Designing a minibinder against the ribonuclease VapC

A tryptophan was the only aromatic residue in the site considered here, a mostly helical surface of the bacterial ribonuclease VapC that mixed charged, polar and aliphatic side chains. The binder was a 67-residue protein with three helices. All structures were modeled, and every effect on binding is a computed estimate that has not been tested by experiment.

Target sequence: MTLFLDTTALLARYLEGPAQETALVAMSADHDWCASSLALSEALMLVDRLGDDPQRTDELRRALRDDWERIHTIPVDQRCLDRAAELGRTQPVRTVDAIHLAAADRLPKPLTYLTFDPGQIPVALALGFDVHSTNSGSDTA

Starting binder: MTRLERFQIKYQILLDVKDGFAESLYKLIRKLFPELSKEQSRAIADKFQEQNEKEMVYLQEKIKELQ

Predicted complex (target, then binder):
Amino acid sequence: MTLFLDTTALLARYLEGPAQETALVAMSADHDWCASSLALSEALMLVDRLGDDPQRTDELRRALRDDWERIHTIPVDQRCLDRAAELGRTQPVRTVDAIHLAAADRLPKPLTYLTFDPGQIPVALALGFDVHSTNSGSDTA
Amino acid sequence: MTRLERFQIKYQILLDVKDGFAESLYKLIRKLFPELSKEQSRAIADKFQEQNEKEMVYLQEKIKELQ
């Protein structure tokens, strides 16, 4: 089964909170991990922006890069960007979120979309994905 | 697939989209977030391009270490 990870999912195992346990459970299952090729760049920029301890920031970067080795990446090519534009035109999603959803849409179903951004959930469901998120996202997977 | 092959594939994915990525992302931001200034939209697109280029350098070093 394909587990597609947006940027929030990539970070969730490393941040205390309700998303952490959901991500640990979802990512421990026997899945093929997939993400857009932009997801690591976004995650690393967020880590740099939010970091207040250089040693913890370096540890998190190393952890993300170790996870990334296991992740099948979907190119963010012009076809992906064109699809993201279509999704964003008809659905209320941010630009990078539309890119993640467009990348996932290229993959065969069934597909589990792991996200902790509630704004993405209605769009992911409309695309026919099985969505996993926290209880605050109203996901009952 | 070997570790080397995984790094080579990830490098090739970024290389294949490198030309024109910042301009294409800029245009997408303009379409979806027209309330941002052109300067803000350009800065975002350029930052992602810069980060992609840093990742390509990282992958080249890992490939070199494994050869």

Each step made one or two substitutions in the parent, meaning the best design up to that point.

1. R3N and N52Q together gave a design far inferior to the parent by the score. In binder helix 1, Arg3 had formed a salt bridge with target Glu69, which Asn3 only grazed. In helix 3, Asn52 had hydrogen-bonded to target Ser41, whereas the longer Gln52 merely brushed Ser37, Leu38 and Ser41. Two polar interactions vanished at once, so their costs could not be separated.

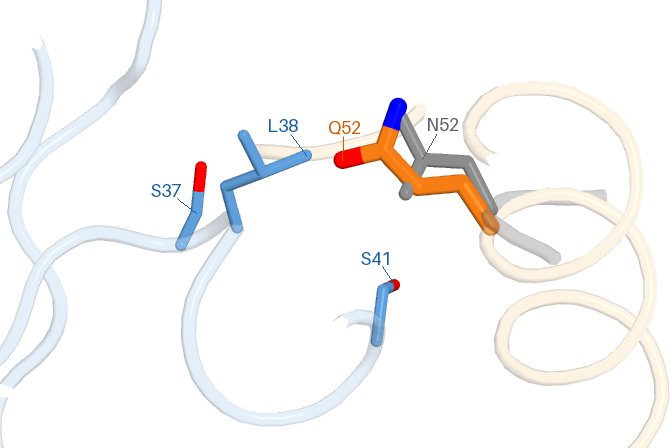
N52Q beside target Ser37, Leu38 and Ser41, with the old side chain gray, the new one orange and target residues blue. Dashes in these pictures mark polar contacts in a single prediction; the discussion ignores those that don't recur across predictions.

2. N52H alone was inferior by the score. The binder's hydrogen bond to target Ser41 gave way to a marginal contact. Histidine can form hydrogen bonds, but its rigid ring may have fitted this spot poorly.

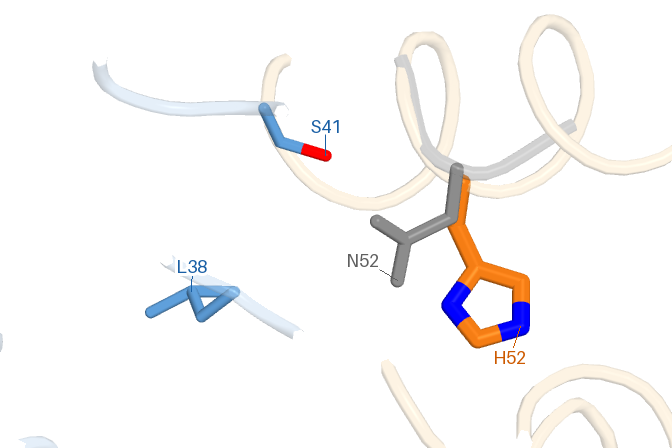
N52H with target Leu38 and Ser41.

3. With K47V, in helix 3, the design was far inferior by the score. Both lysine and valine lay against target Met45, so the contacts did not explain the loss. Valine's branching near the backbone, which helices tend to disfavor, or the missing positive charge could have contributed.

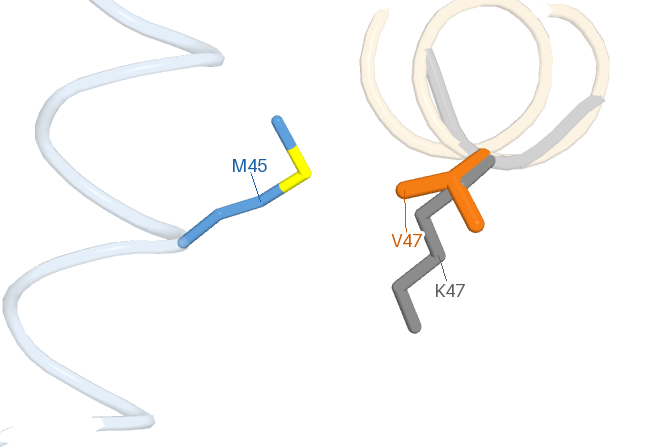
K47V next to target Met45.

4. The pair V17T and S24A proved superior by the score and was carried forward. In helix 1, Thr17 kept valine's contact with target Asp77 while placing a hydroxyl near that acidic residue. In helix 2, Ala24 gave up serine's hydrogen bond to target Gln78 and only skimmed Gln78 and Leu81. Either a more polar neighbor for Asp77 or alanine's preference for helices might have helped, but neither substitution was tested alone.

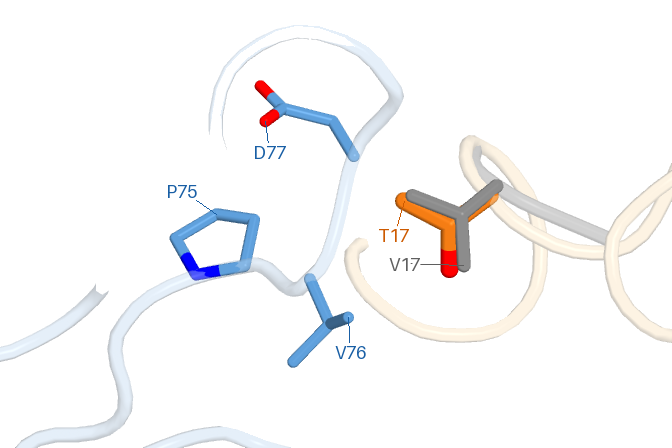
V17T with target Pro75, Val76 and Asp77.

5. R3A with R6L, both in helix 1, was far inferior by the score. In the parent, both arginines held target Glu69, Arg3 through a salt bridge and Arg6 through a hydrogen bond to its backbone. Nonpolar side chains can supply neither interaction, and the variant could not be placed reliably on the target.

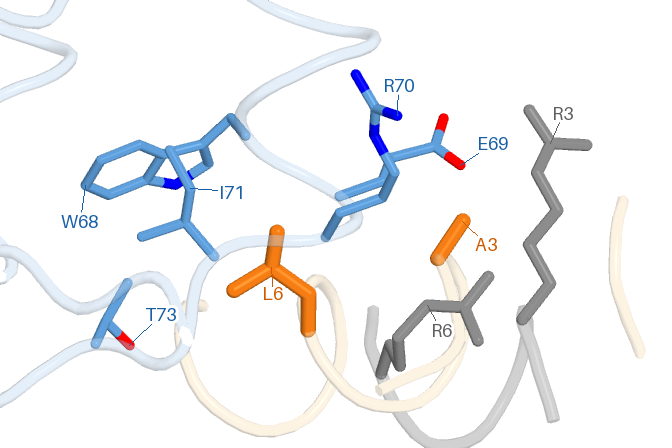
R3A and R6L laid onto the parent's pose, with target Trp68, Glu69, Arg70, Ile71 and Thr73.

6. By the score, R3N on its own was far inferior. Replacing the salt-bridge partner of target Glu69 was enough to leave the binding mode uncertain, even with binder Arg6 present. Asparagine is short and neutral, which suggested that the position needed arginine's reach and charge. The same loss could have accounted for steps 1 and 5.

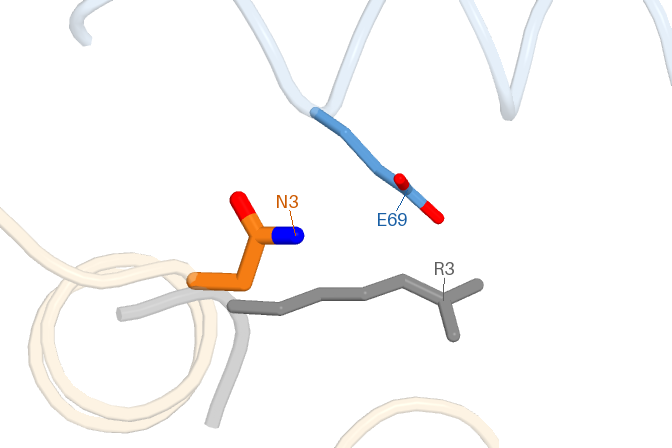
R3N near target Glu69.

7. Combining L25K and L28Y in helix 2 made the design far inferior by the score. Binder Leu28 had nestled among target Ala84, Ala85, Thr95 and Ile99, with Leu25 at the fringe of the last two. The variant had no dependable modeled placement. A charge or a bulky ring beside this largely nonpolar patch might have been responsible.

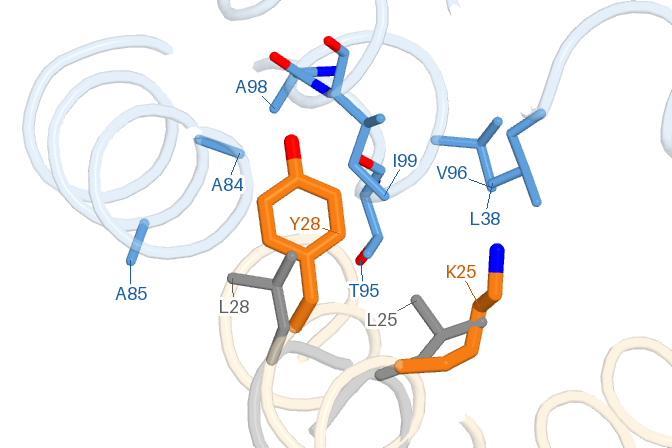
L25K and L28Y laid onto the parent's pose, with target residues including Ala84, Ala85, Thr95 and Ile99.

8. L28F plus Y58W was inferior by the score, and by a wide margin. Binder Phe28 retained target Ala84, Ala85 and Ile99 but exchanged Thr95 for Leu81. In helix 3, Trp58 rested against target Arg65, as tyrosine had. Either enlarged side chain may have been hard to accommodate, and the pairing left the cause open.

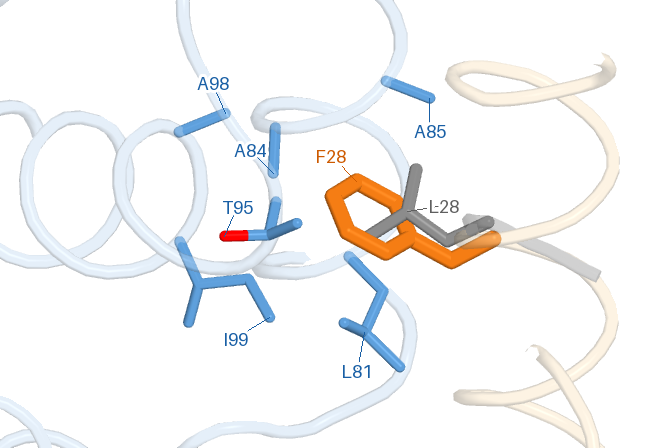
L28F among target Leu81, Ala84, Ala85, Thr95, Ala98 and Ile99.

9. I29M, in helix 2, was superior by the score and entered the parent. Both side chains leaned on target Thr95, while binder Phe33 lost its packing against target Arg94, so the contacts offered no clear reason for the gain. Removing a beta-branched residue from the helix was one possible benefit.

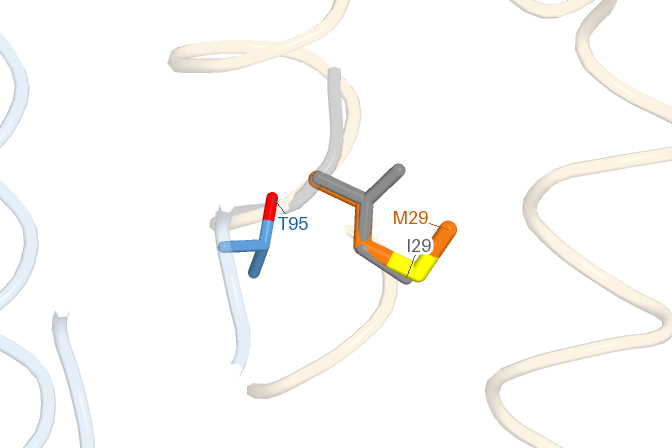
I29M beside target Thr95.

10. The double substitution M29H and F48V came out far inferior by the score. Binder His29 still met target Thr95, and binder Phe33 regained target Arg94. In helix 3, however, Phe48 had spanned target Leu38, Glu42, Met45 and Val96, and the smaller valine reached only Leu38. Losing that broad packing was a plausible cause, although a cost from histidine could not be excluded.

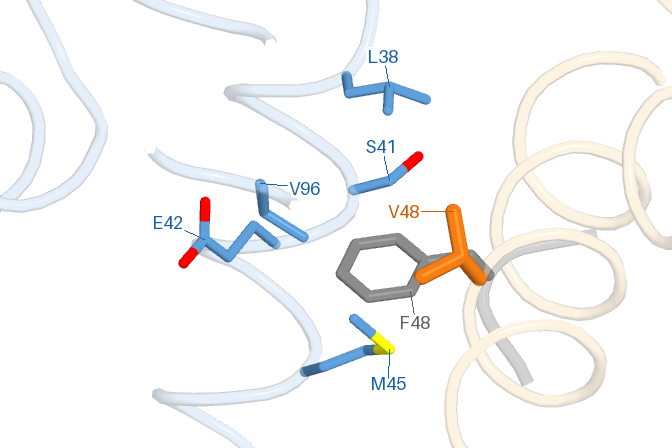
F48V with target Leu38, Ser41, Glu42, Met45 and Val96.

11. F33D, in the loop after helix 2, yielded a design superior by the score, which became the parent. Phenylalanine had scarcely reached target Thr95. Aspartate settled against target Arg94 and Thr95 and hydrogen-bonded to both the side chain and the backbone of Thr95. A small, negatively charged acceptor probably suited this polar spot beside an arginine better than a nonpolar ring did. Nearby, binder Leu32 shifted from target Ala85 to Thr95, and binder Leu28 lost target Ala84.

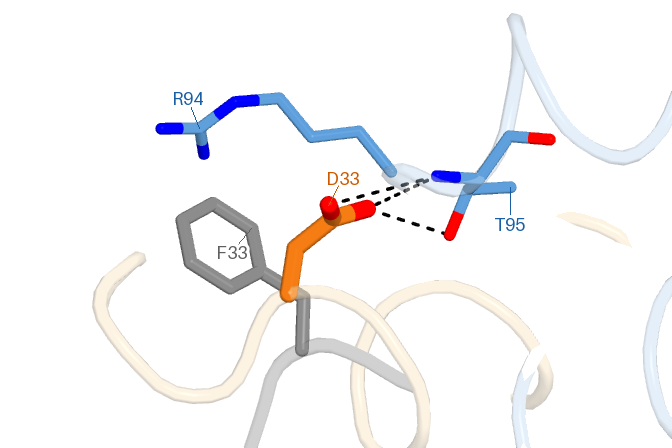
F33D with target Arg94 and Thr95.

12. L28R left the score about level, and the parent was retained. Leucine had contacted target Ala85, Thr95 and Ile99. Arginine instead lay along target Leu81, hydrogen-bonded to its backbone and formed a salt bridge with target Asp82, with a further backbone hydrogen bond to Thr95. Binder Asp33 no longer packed against Thr95. The new polar bonds seemingly offset the lost packing.

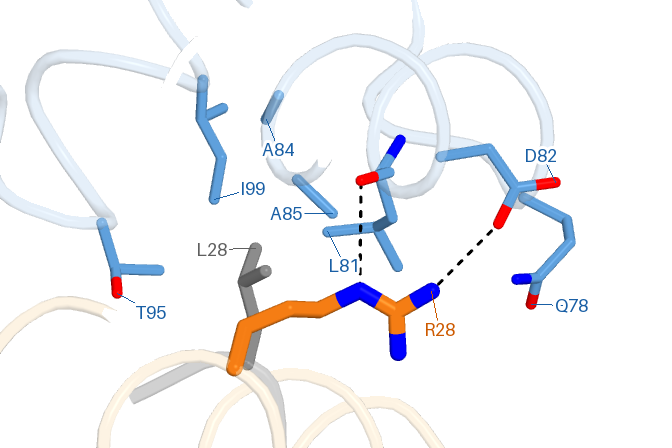
L28R with target residues including Leu81, Asp82, Ala85, Thr95 and Ile99.

13. A24L was comparable to the parent by the score and was not kept. Leucine made a firmer contact with target Leu81, which alanine had only skimmed. Extra nonpolar surface at this point on helix 2 apparently added little.

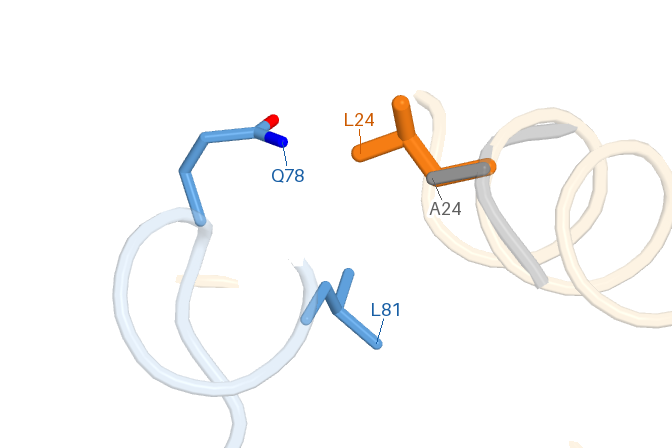
A24L beside target Gln78 and Leu81.

14. The score was essentially unchanged by Y58Q, so tyrosine stayed. Glutamine rested against target Arg65 just as tyrosine had, suggesting that this contact did not require an aromatic ring.

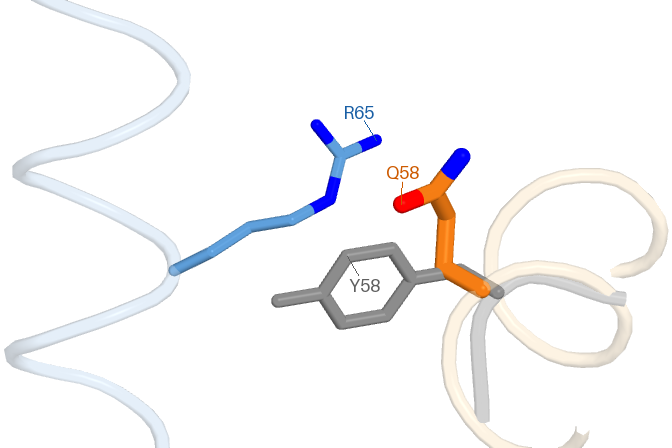
Y58Q next to target Arg65.

15. M29S was roughly equal to the parent by the score, and methionine remained. Serine hardly reached target Thr95. Binder Leu28 and Leu32 gained packing against target Ala84 and Arg94, respectively, while binder Thr17 and Asp33 lost theirs against target Val76 and Thr95. The gain in step 9 may therefore have owed more to removing isoleucine than to methionine's length.

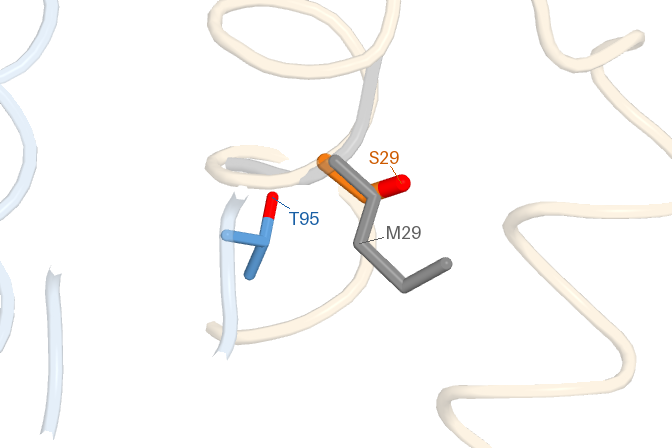
M29S beside target Thr95.

16. N52L was neither clearly superior nor inferior by the score and was not adopted. Leucine lost the hydrogen bond to target Ser41 and made only faint contact with it. That bond thus appeared dispensable in this parent, which pointed to histidine's shape or chemistry as the likelier problem in step 2.

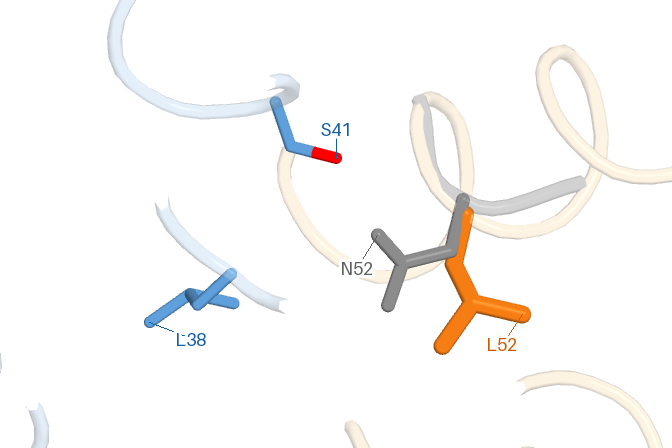
N52L with target Leu38 and Ser41.

17. E35Q made little difference to the score, and the parent stood. Neither residue at this binder loop position held a stable contact with the target, consistent with its charge mattering little. Binder Asp33 lost its packing against target Thr95 without evident cost.

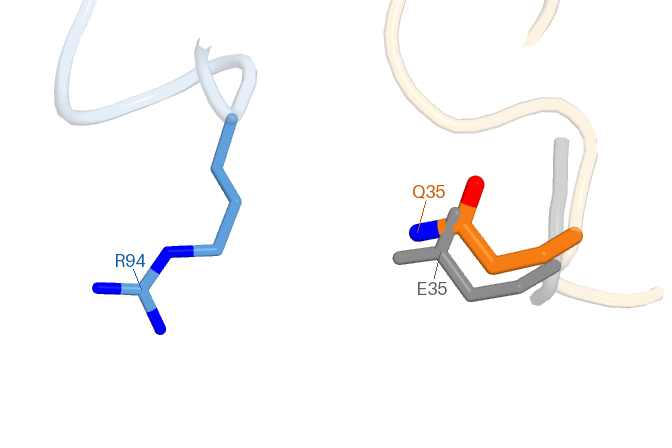
E35Q with target Arg94.

The best design overall emerged at step 11 and carried V17T, S24A, I29M and F33D. It was far superior to the starting binder by the score, and its interface was predicted with confidence.

Final binder: MTRLERFQIKYQILLDTKDGFAEALYKLMRKLDPELSKEQSRAIADKFQEQNEKEMVYLQEKIKELQ

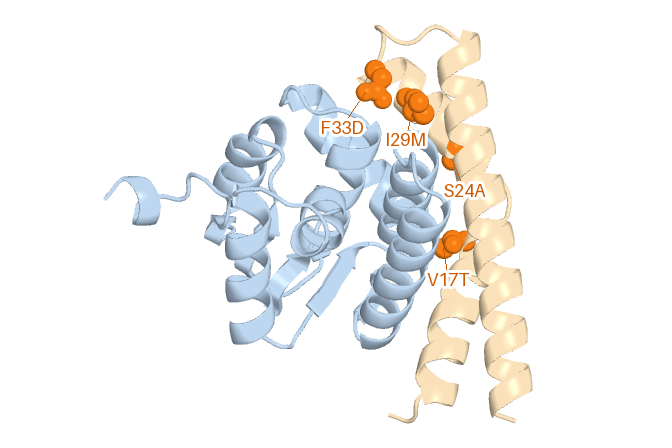
The whole final complex, with the target pale blue, the binder pale orange and the side chains that differ from the start as orange spheres.

The predictions most clearly favored two polar anchors on the binder: a long, positive side chain at position 3 for target Glu69, and aspartate at position 33 to hydrogen-bond with target Thr95. Binder Arg6 and Lys10 added bonds to the target backbone around its tryptophan, Trp68, although neither was tested individually. Binder Phe48 covered the patch around target Leu38 and Met45, where a large nonpolar residue seemed preferable on the evidence of one paired substitution. The models also favored lysine over valine at binder position 47, methionine over isoleucine at 29 (with serine about as good as methionine), and Thr17 with Ala24 as a pair.

Other binder positions allowed a choice: alanine or leucine at 24, leucine or arginine at 28, glutamate or glutamine at 35, asparagine or leucine at 52, and tyrosine or glutamine at 58. The predictions argued against removing Arg3 and against valine at 47 or histidine at 52. Less certainly, because each came with a second substitution, they also disfavored aromatic rings at 28 and a smaller side chain at 48.